# Nanobody substitutions against a Leuconostoc phage DNA packaging protein

Target, a Leuconostoc phage DNA packaging protein: MNSDEILPLLKSSLRIAGDEDNEMLKLIIDASIDNVKSMVGTKDEFFEGNQSFKLAVLQQSTNNFLNRASSSDVDLFDTKYGMQSAVLHLKAQYQIWEANNAKTE

Starting nanobody, numbered sequentially like the target: QVKLQESGGGLVQPGGSLRLSCASSVPLSNFNILGWYRQAPGKQRELVAGILRSGAARYADSVKGRFTISRDDAKNTVFLQMNSLTTEDTAVYYCNAMVITLASATSYWGQGTQVTVSS

Here is the predicted structure of the unmutated complex.
């Protein structure tokens, strides 16, 4: 999964019609992919085709763009809990997946 | 206590080159995104270039092929090499660093350095 796959969804979520911000949006998506992976696990094959991961990246990218634009360090408490739940779910899935993958070796 | 300090701005003729530097008071690896923005008089601040921890870089369409962002983690410094400058590149250039958490994104800004392209 890459930023090109997420970009149309992110633009729809933010109600952005033009293309002038695409490179900035792709930077935010790429950073969000890295950030979510860093909290879940290291093996990239788990993330391929994982729809829960795709939705988590979309949610974090949306939040990061909205919070970045004000140059404010406002901490949105409800946003934090939503992302924590998504990450915990992915982490549990990763642990089960990794255990099953180790058994096939 | 993150501090970012830009340098390297100045006056240059069209077609000329400048290299901007941004020194960070902390390791660059603390940041998810490092970048350069610019603001011309009467305009909104816009992204020029950004770079991830991996070294992957992205550029605004208006500077692609002319500007190069790079990072030197050993020196805690981000660079912007600016070639083939035109008067449209005249602006204050700001260094930006972003930390992304689960709940928020925090931006740190330098004070800016003036770039003036004039014959």
């Amino acid at each position: 999964m890459n930023s090109d796959e997420i970009l149309p969804l992110l633009k729809s979520s933010l109600r952005i019609a033009g293309d002038e911000d695409n490179e900035m949006l792709k930077l935010i998506i790429d950073a969000s992919i890295d950030n979510v992976k860093s909290m879940v696990g290291t093996k990239d094959e788990f993330f391929e085709g994982n729809q829960s991961f795709k939705l988590a990246v979309l949610q974090q990218s949306t939040n990061n763009f909205l919070n970045r634009a004000s140059s404010s360090d406002v901490d949105l408490f409800d946003t934090k809990y939503g992302m924590q739940s998504a990450v915990l779910h992915l982490k549990a899935q990763y642990q089960i997946w990794e255990a099953n993958n180790a058994k096939t070796e | 206590q993150v501090k970012l300090q830009e340098s390297g701005g100045g006056l240059v003729q069209p077609g000329g080159s400048l290299r901007l530097s941004c020194a960070s008071s902390v390791p660059l690896s603390n940041f998810n995104i490092l970048g350069w923005y610019r603001q011309a008089p009467g305009k909104q601040r816009e992204l020029v270039a950004g770079i991830l921890r991996s070294g992957a870089a992205r550029y605004a369409d208006s500077v692609k092929g002319r500007f190069t962002i790079s990072r030197d983690d050993a020196k805690n410094t981000v660079f912007l090499q600016m070639n083939s400058l035109t008067t449209e590149d005249t602006a204050v250039y700001y260094c930006n660093a972003m930390v992304i958490t689960l709940a928020s994104a925090t931006s740190y800004w330098g004070q800016g350095t003036q770039v003036t392209v004039s014959s």

All structures and binding outcomes are computational predictions, not measurements.

## Glycine in place of Ile100, isoleucine in place of Leu102, asparagine in place of Ser104

These CDR3 substitutions weaken predicted binding. Gly100 trades packing on target Ala31, Asn35, Gln60 and Asn64 for a backbone hydrogen bond to Asn35, probably leaving space unfilled. Ile102 keeps leucine's contacts, and Asn104 reaches target Leu76. The starting design remains the running best.

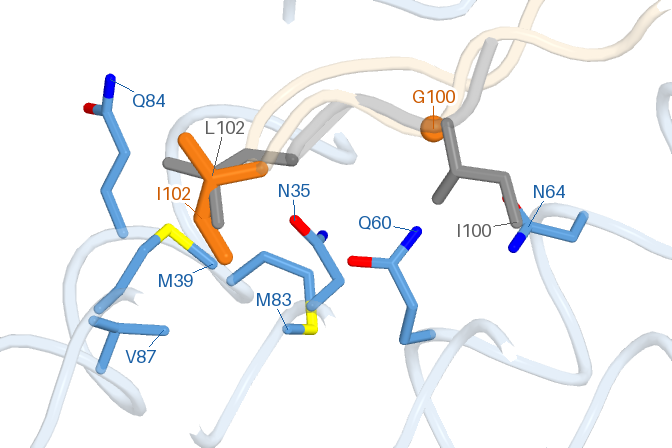
Ile102 and Gly100 near target Asn35 and Met83, with old side chains gray, new ones orange and target residues blue. Throughout, dashed lines are the polar contacts of just the one model drawn; the discussion ignores those that don't recur across predictions.

## Phenylalanine in place of Tyr59, asparagine in place of Ile100, arginine in place of Thr101

With these substitutions, the modelled interaction is reinforced. Asn100 replaces packing with a hydrogen bond to target Asn64, plausibly suiting this amide-rich patch. Arg101 keeps the backbone bond to target Gln60, and CDR2 position 59 stays peripheral. All three are carried forward.

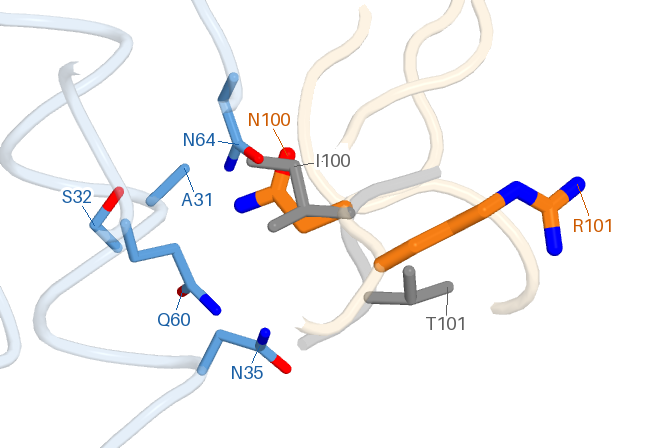
Asn100 and Arg101 near target Asn35, Gln60 and Asn64.

## Tyrosine in place of Leu52, histidine in place of Asn100

According to the prediction, this pair makes the binder far worse at holding the target. No reliable pose emerges. Leu52 in CDR2 normally lies against target Leu27, Asp30 and Ala31, and either new ring may be too bulky.

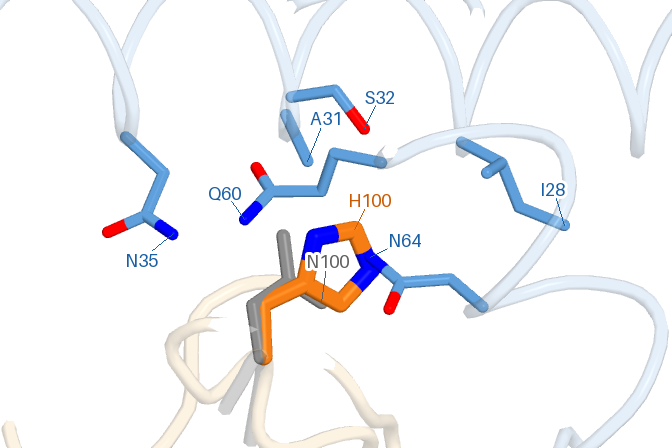
His100 near target Ala31, Asn35 and Asn64.

## Leucine in place of Asn32, aspartate in place of Leu52, lysine in place of Asn100

Predicted binding weakens sharply, leaving the docking uncertain. Asn32 in CDR1 has little contact to lose. Aspartate, however, would put like charge beside target Asp30, and lysine would bring charge among the target's neutral amides.

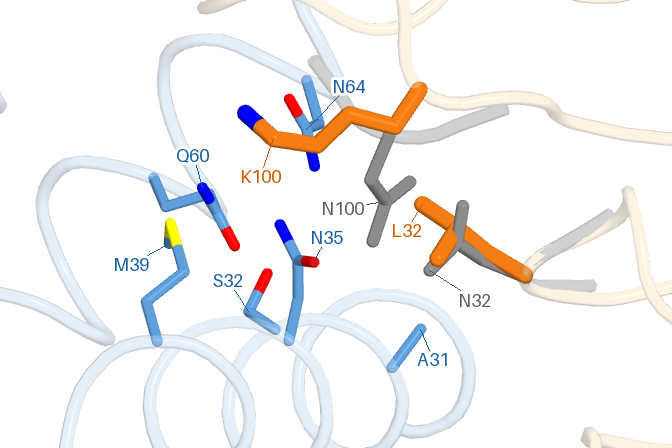
Lys100 and Leu32 laid onto the earlier pose, near target Ala31, Asn35 and Gln60.

## Tryptophan in place of Ile33, phenylalanine in place of Leu102

The modelled interaction is severely undermined, with no dependable pose. Ile33 in CDR1 normally packs against target Leu27, Ile28 and Ala31, and Leu102 against Met39, Met83 and Gln84. Aromatic rings may overfill either largely hydrophobic site.

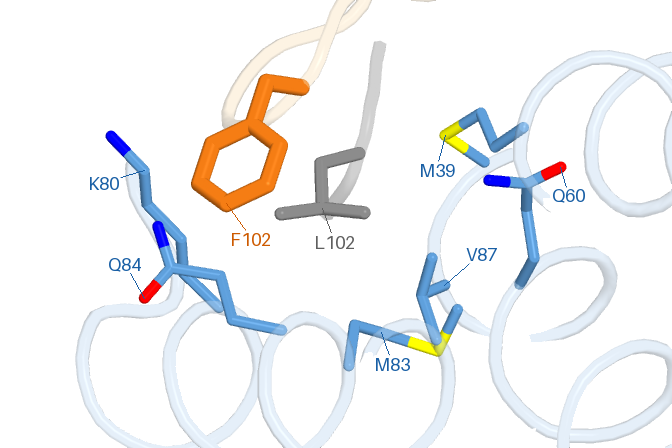
Phe102 laid onto the earlier pose, near target Met39, Met83 and Gln84.

## Lysine in place of Arg58, glutamate in place of Ala103

This candidate is predicted to hold the target less well. Arg58 in CDR2 bridges target Glu23 and Asp30 and hydrogen-bonds to Ser3, whereas lysine, lacking arginine's branched tip, keeps only the Asp30 bridge of these. Binder Lys64 also loses its Glu23 salt bridge. Glu103's new bonds to the target backbone at Met83 and Gln84 apparently do not compensate.

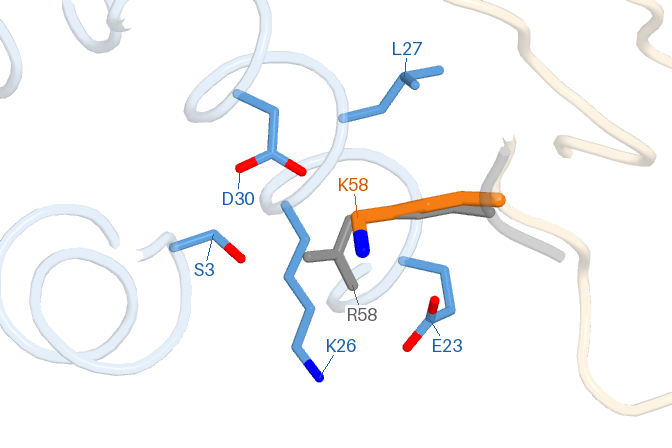
Lys58 near target Ser3, Glu23 and Asp30.

## Leucine in place of Ile33, tyrosine in place of Ala103, threonine in place of Ser104

The predicted consequence is weaker binding. Leu33 keeps target Leu27 but loses Ile28 and Ala31, suggesting that branching matters here. Tyr103 rests on target Lys80 instead of Thr79, while Thr104 stays marginal.

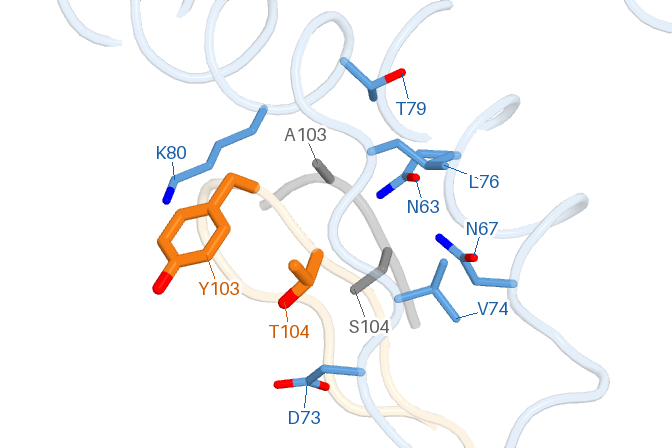
Tyr103 and Thr104 near target Val74, Thr79 and Lys80.

## Threonine in place of Arg58, arginine in place of Ser104

This pair badly undermines the computed interaction, and the binder cannot be placed with confidence. Short, neutral threonine cannot reproduce the salt bridges to target Glu23 and Asp30. Arg104 also adds bulk where serine only grazes the target.

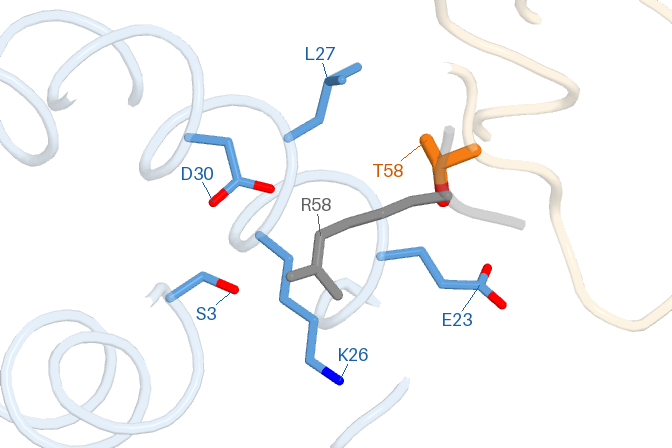
Thr58 near target Glu23, Leu27 and Asp30.

## Tryptophan in place of Ile33, tyrosine in place of Leu52, leucine in place of Ala103

The prediction makes this binder far worse at holding the target, with no trustworthy pose. All three side chains grow, and those at 33 and 52 may crowd the target helix bearing Leu27 and Ala31.

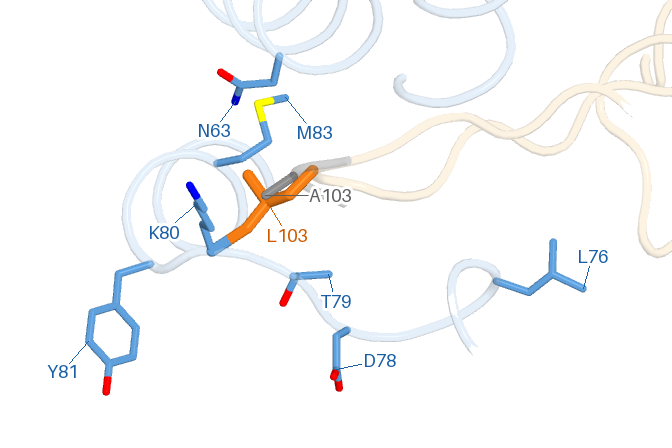
Leu103 near target Thr79, Lys80 and Met83.

## Lysine in place of Leu52, tyrosine in place of Leu102 and of Ala105

Predicted binding is much weaker. Lys52 gains a salt bridge to target Asp34 but leaves Leu27 and Ala31. Tyr102 gains target Val87 but loses Met83 and a backbone bond to Gln60. Tyr105 in CDR3 spreads from target Asn64 to Asn67 and Arg68. The lost hydrophobic packing may outweigh these gains.

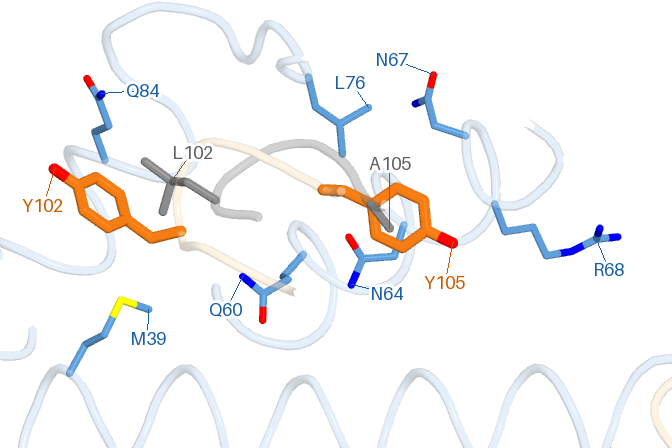
Tyr102 and Tyr105 near target Met39, Asn64 and Gln84.

## Phenylalanine in place of Met98, aspartate in place of Ser104

These CDR3 substitutions undermine the modelled interaction. Phe98 packs on target Asn64 and Asn67, whereas methionine meets Arg68, and Asp104 only brushes target Lys80. The contacts offer no clear explanation.

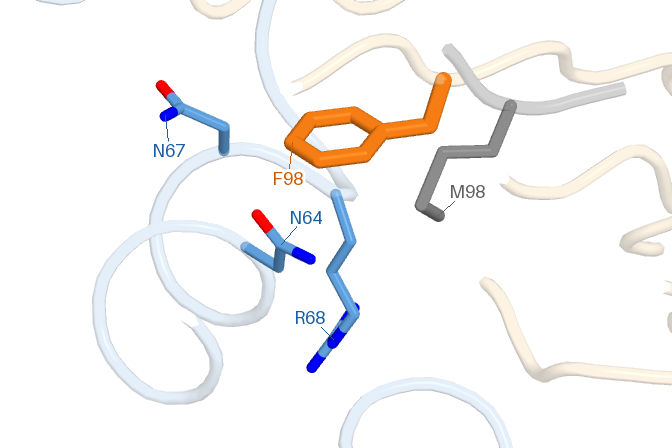
Phe98 near target Asn64, Asn67 and Arg68.

## Serine in place of Met98, glycine in place of Ser104, asparagine in place of Ser107

This candidate is predicted to hold the target better. Ser98 gives up packing on target Arg68, and Gly104 and Asn107 touch only lightly. The gains lie elsewhere in CDR3: Asn100 adds hydrogen bonds to target Gln60 and the Ala31 backbone, and Ala105's backbone bonds to target Asn64. Less bulk may let the loop settle. All three join the running best.

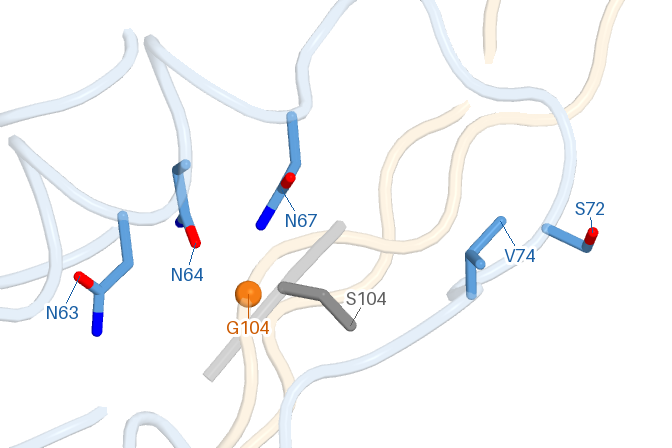
Gly104 near target Asn63, Asn64 and Asn67.

## Leucine in place of Asn32, aspartate in place of Asn100

The result is much weaker predicted binding. Leu32 gains packing on target Ala31 and Asn35, but Asp100 loses all of asparagine's hydrogen bonds, and Ala105 loses its bond to target Asn64. Aspartate matches asparagine in size but lacks its donor group, a likely cause.

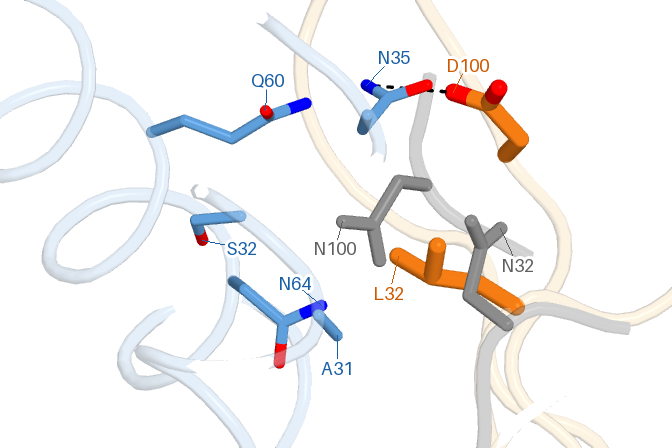
Asp100 and Leu32 near target Ala31, Asn35 and Gln60.

## Tyrosine in place of Phe59, serine in place of Asn100, aspartate in place of Gly104

The computed interaction is undermined. The shorter Ser100 bonds to target Asn35 and Asn64 but no longer to Ala31 or Gln60. Asp104 forms a salt bridge with target Lys80, yet Ala105's backbone bond disappears, suggesting a shifted loop. Tyr59 stays peripheral.

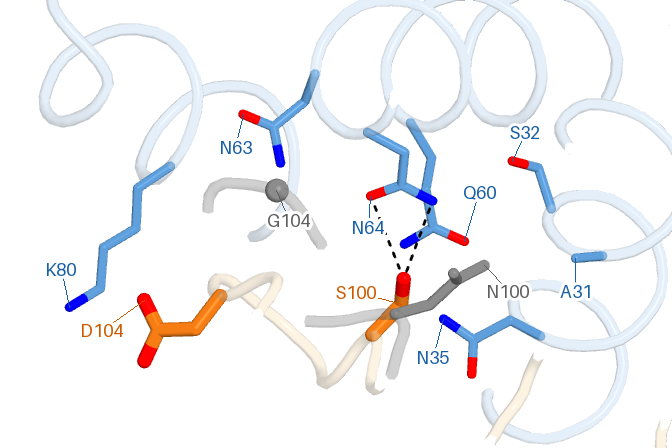
Ser100 and Asp104 near target Asn35, Asn64 and Lys80.

## Histidine in place of Asn100, leucine in place of Gly104

The binder is predicted to be far worse at holding the target. His100 keeps the hydrogen bond to target Asn64 but loses those to Ala31 and Gln60. New contacts, including Leu104's with target Asn67 and Leu76, seem a poor exchange.

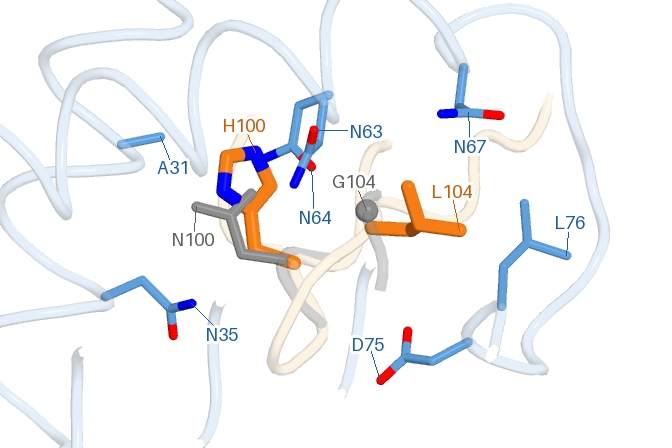
His100 and Leu104 near target Asn35, Asn64 and Leu76.

## Glycine in place of Ala103, glutamate in place of Thr106

These CDR3 substitutions strengthen predicted binding. Ala103 packs on target Asp75 and Lys80 and bonds through its backbone to Asn67; Gly103 instead makes a backbone bond to Thr79. Glu106 remains marginal, and Ile33 loses target Ile28. Added flexibility may help, though the contacts do not settle this. Both are carried forward.

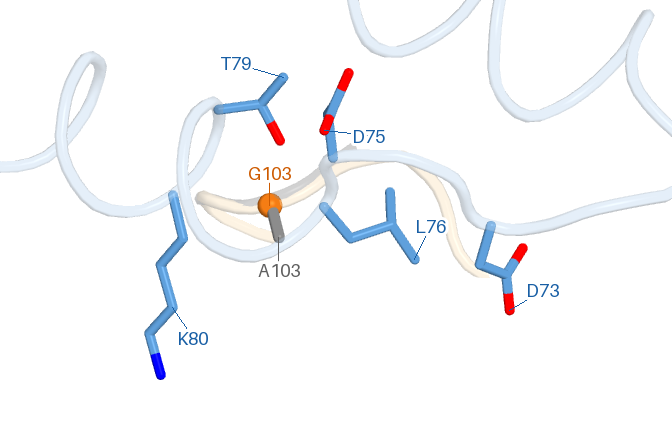
Gly103 near target Asp75, Thr79 and Lys80.

## The final design and the target's preferences

The best design overall carries Phe59, Ser98, Asn100, Arg101, Gly103, Gly104, Glu106 and Asn107. Its interface is confidently modelled, and its predicted binding far exceeds the starting design's.

Final nanobody: QVKLQESGGGLVQPGGSLRLSCASSVPLSNFNILGWYRQAPGKQRELVAGILRSGAARFADSVKGRFTISRDDAKNTVFLQMNSLTTEDTAVYYCNASVNRLGGAENYWGQGTQVTVSS

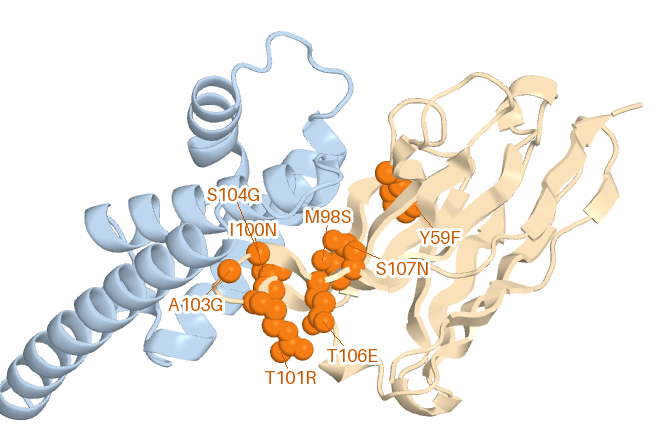
The final complex, with the target pale blue, the binder pale orange and substituted side chains as orange spheres.

Because no substitution is tested alone, individual preferences are inferences. The predictions favor aliphatic side chains at binder Ile33, Leu47 and Leu52 along the target helix spanning Met24 to Ala31, and at Leu102 against target Met39 and Met83. They favor Arg58, supported by framework Lys64, at the acidic patch of target Glu23 and Asp30. Position 100 appears to need a compact, neutral amide to link target Ala31, Gln60 and Asn64. Small residues at 103 to 105 accompany backbone bonds to target Asn64, Asn67 and Thr79.

The predictions disfavor aromatic rings at binder positions 33, 52 and 102, charge at 52 or 100, replacing Arg58, and larger side chains at 98 or 103 to 105, even where these add contacts.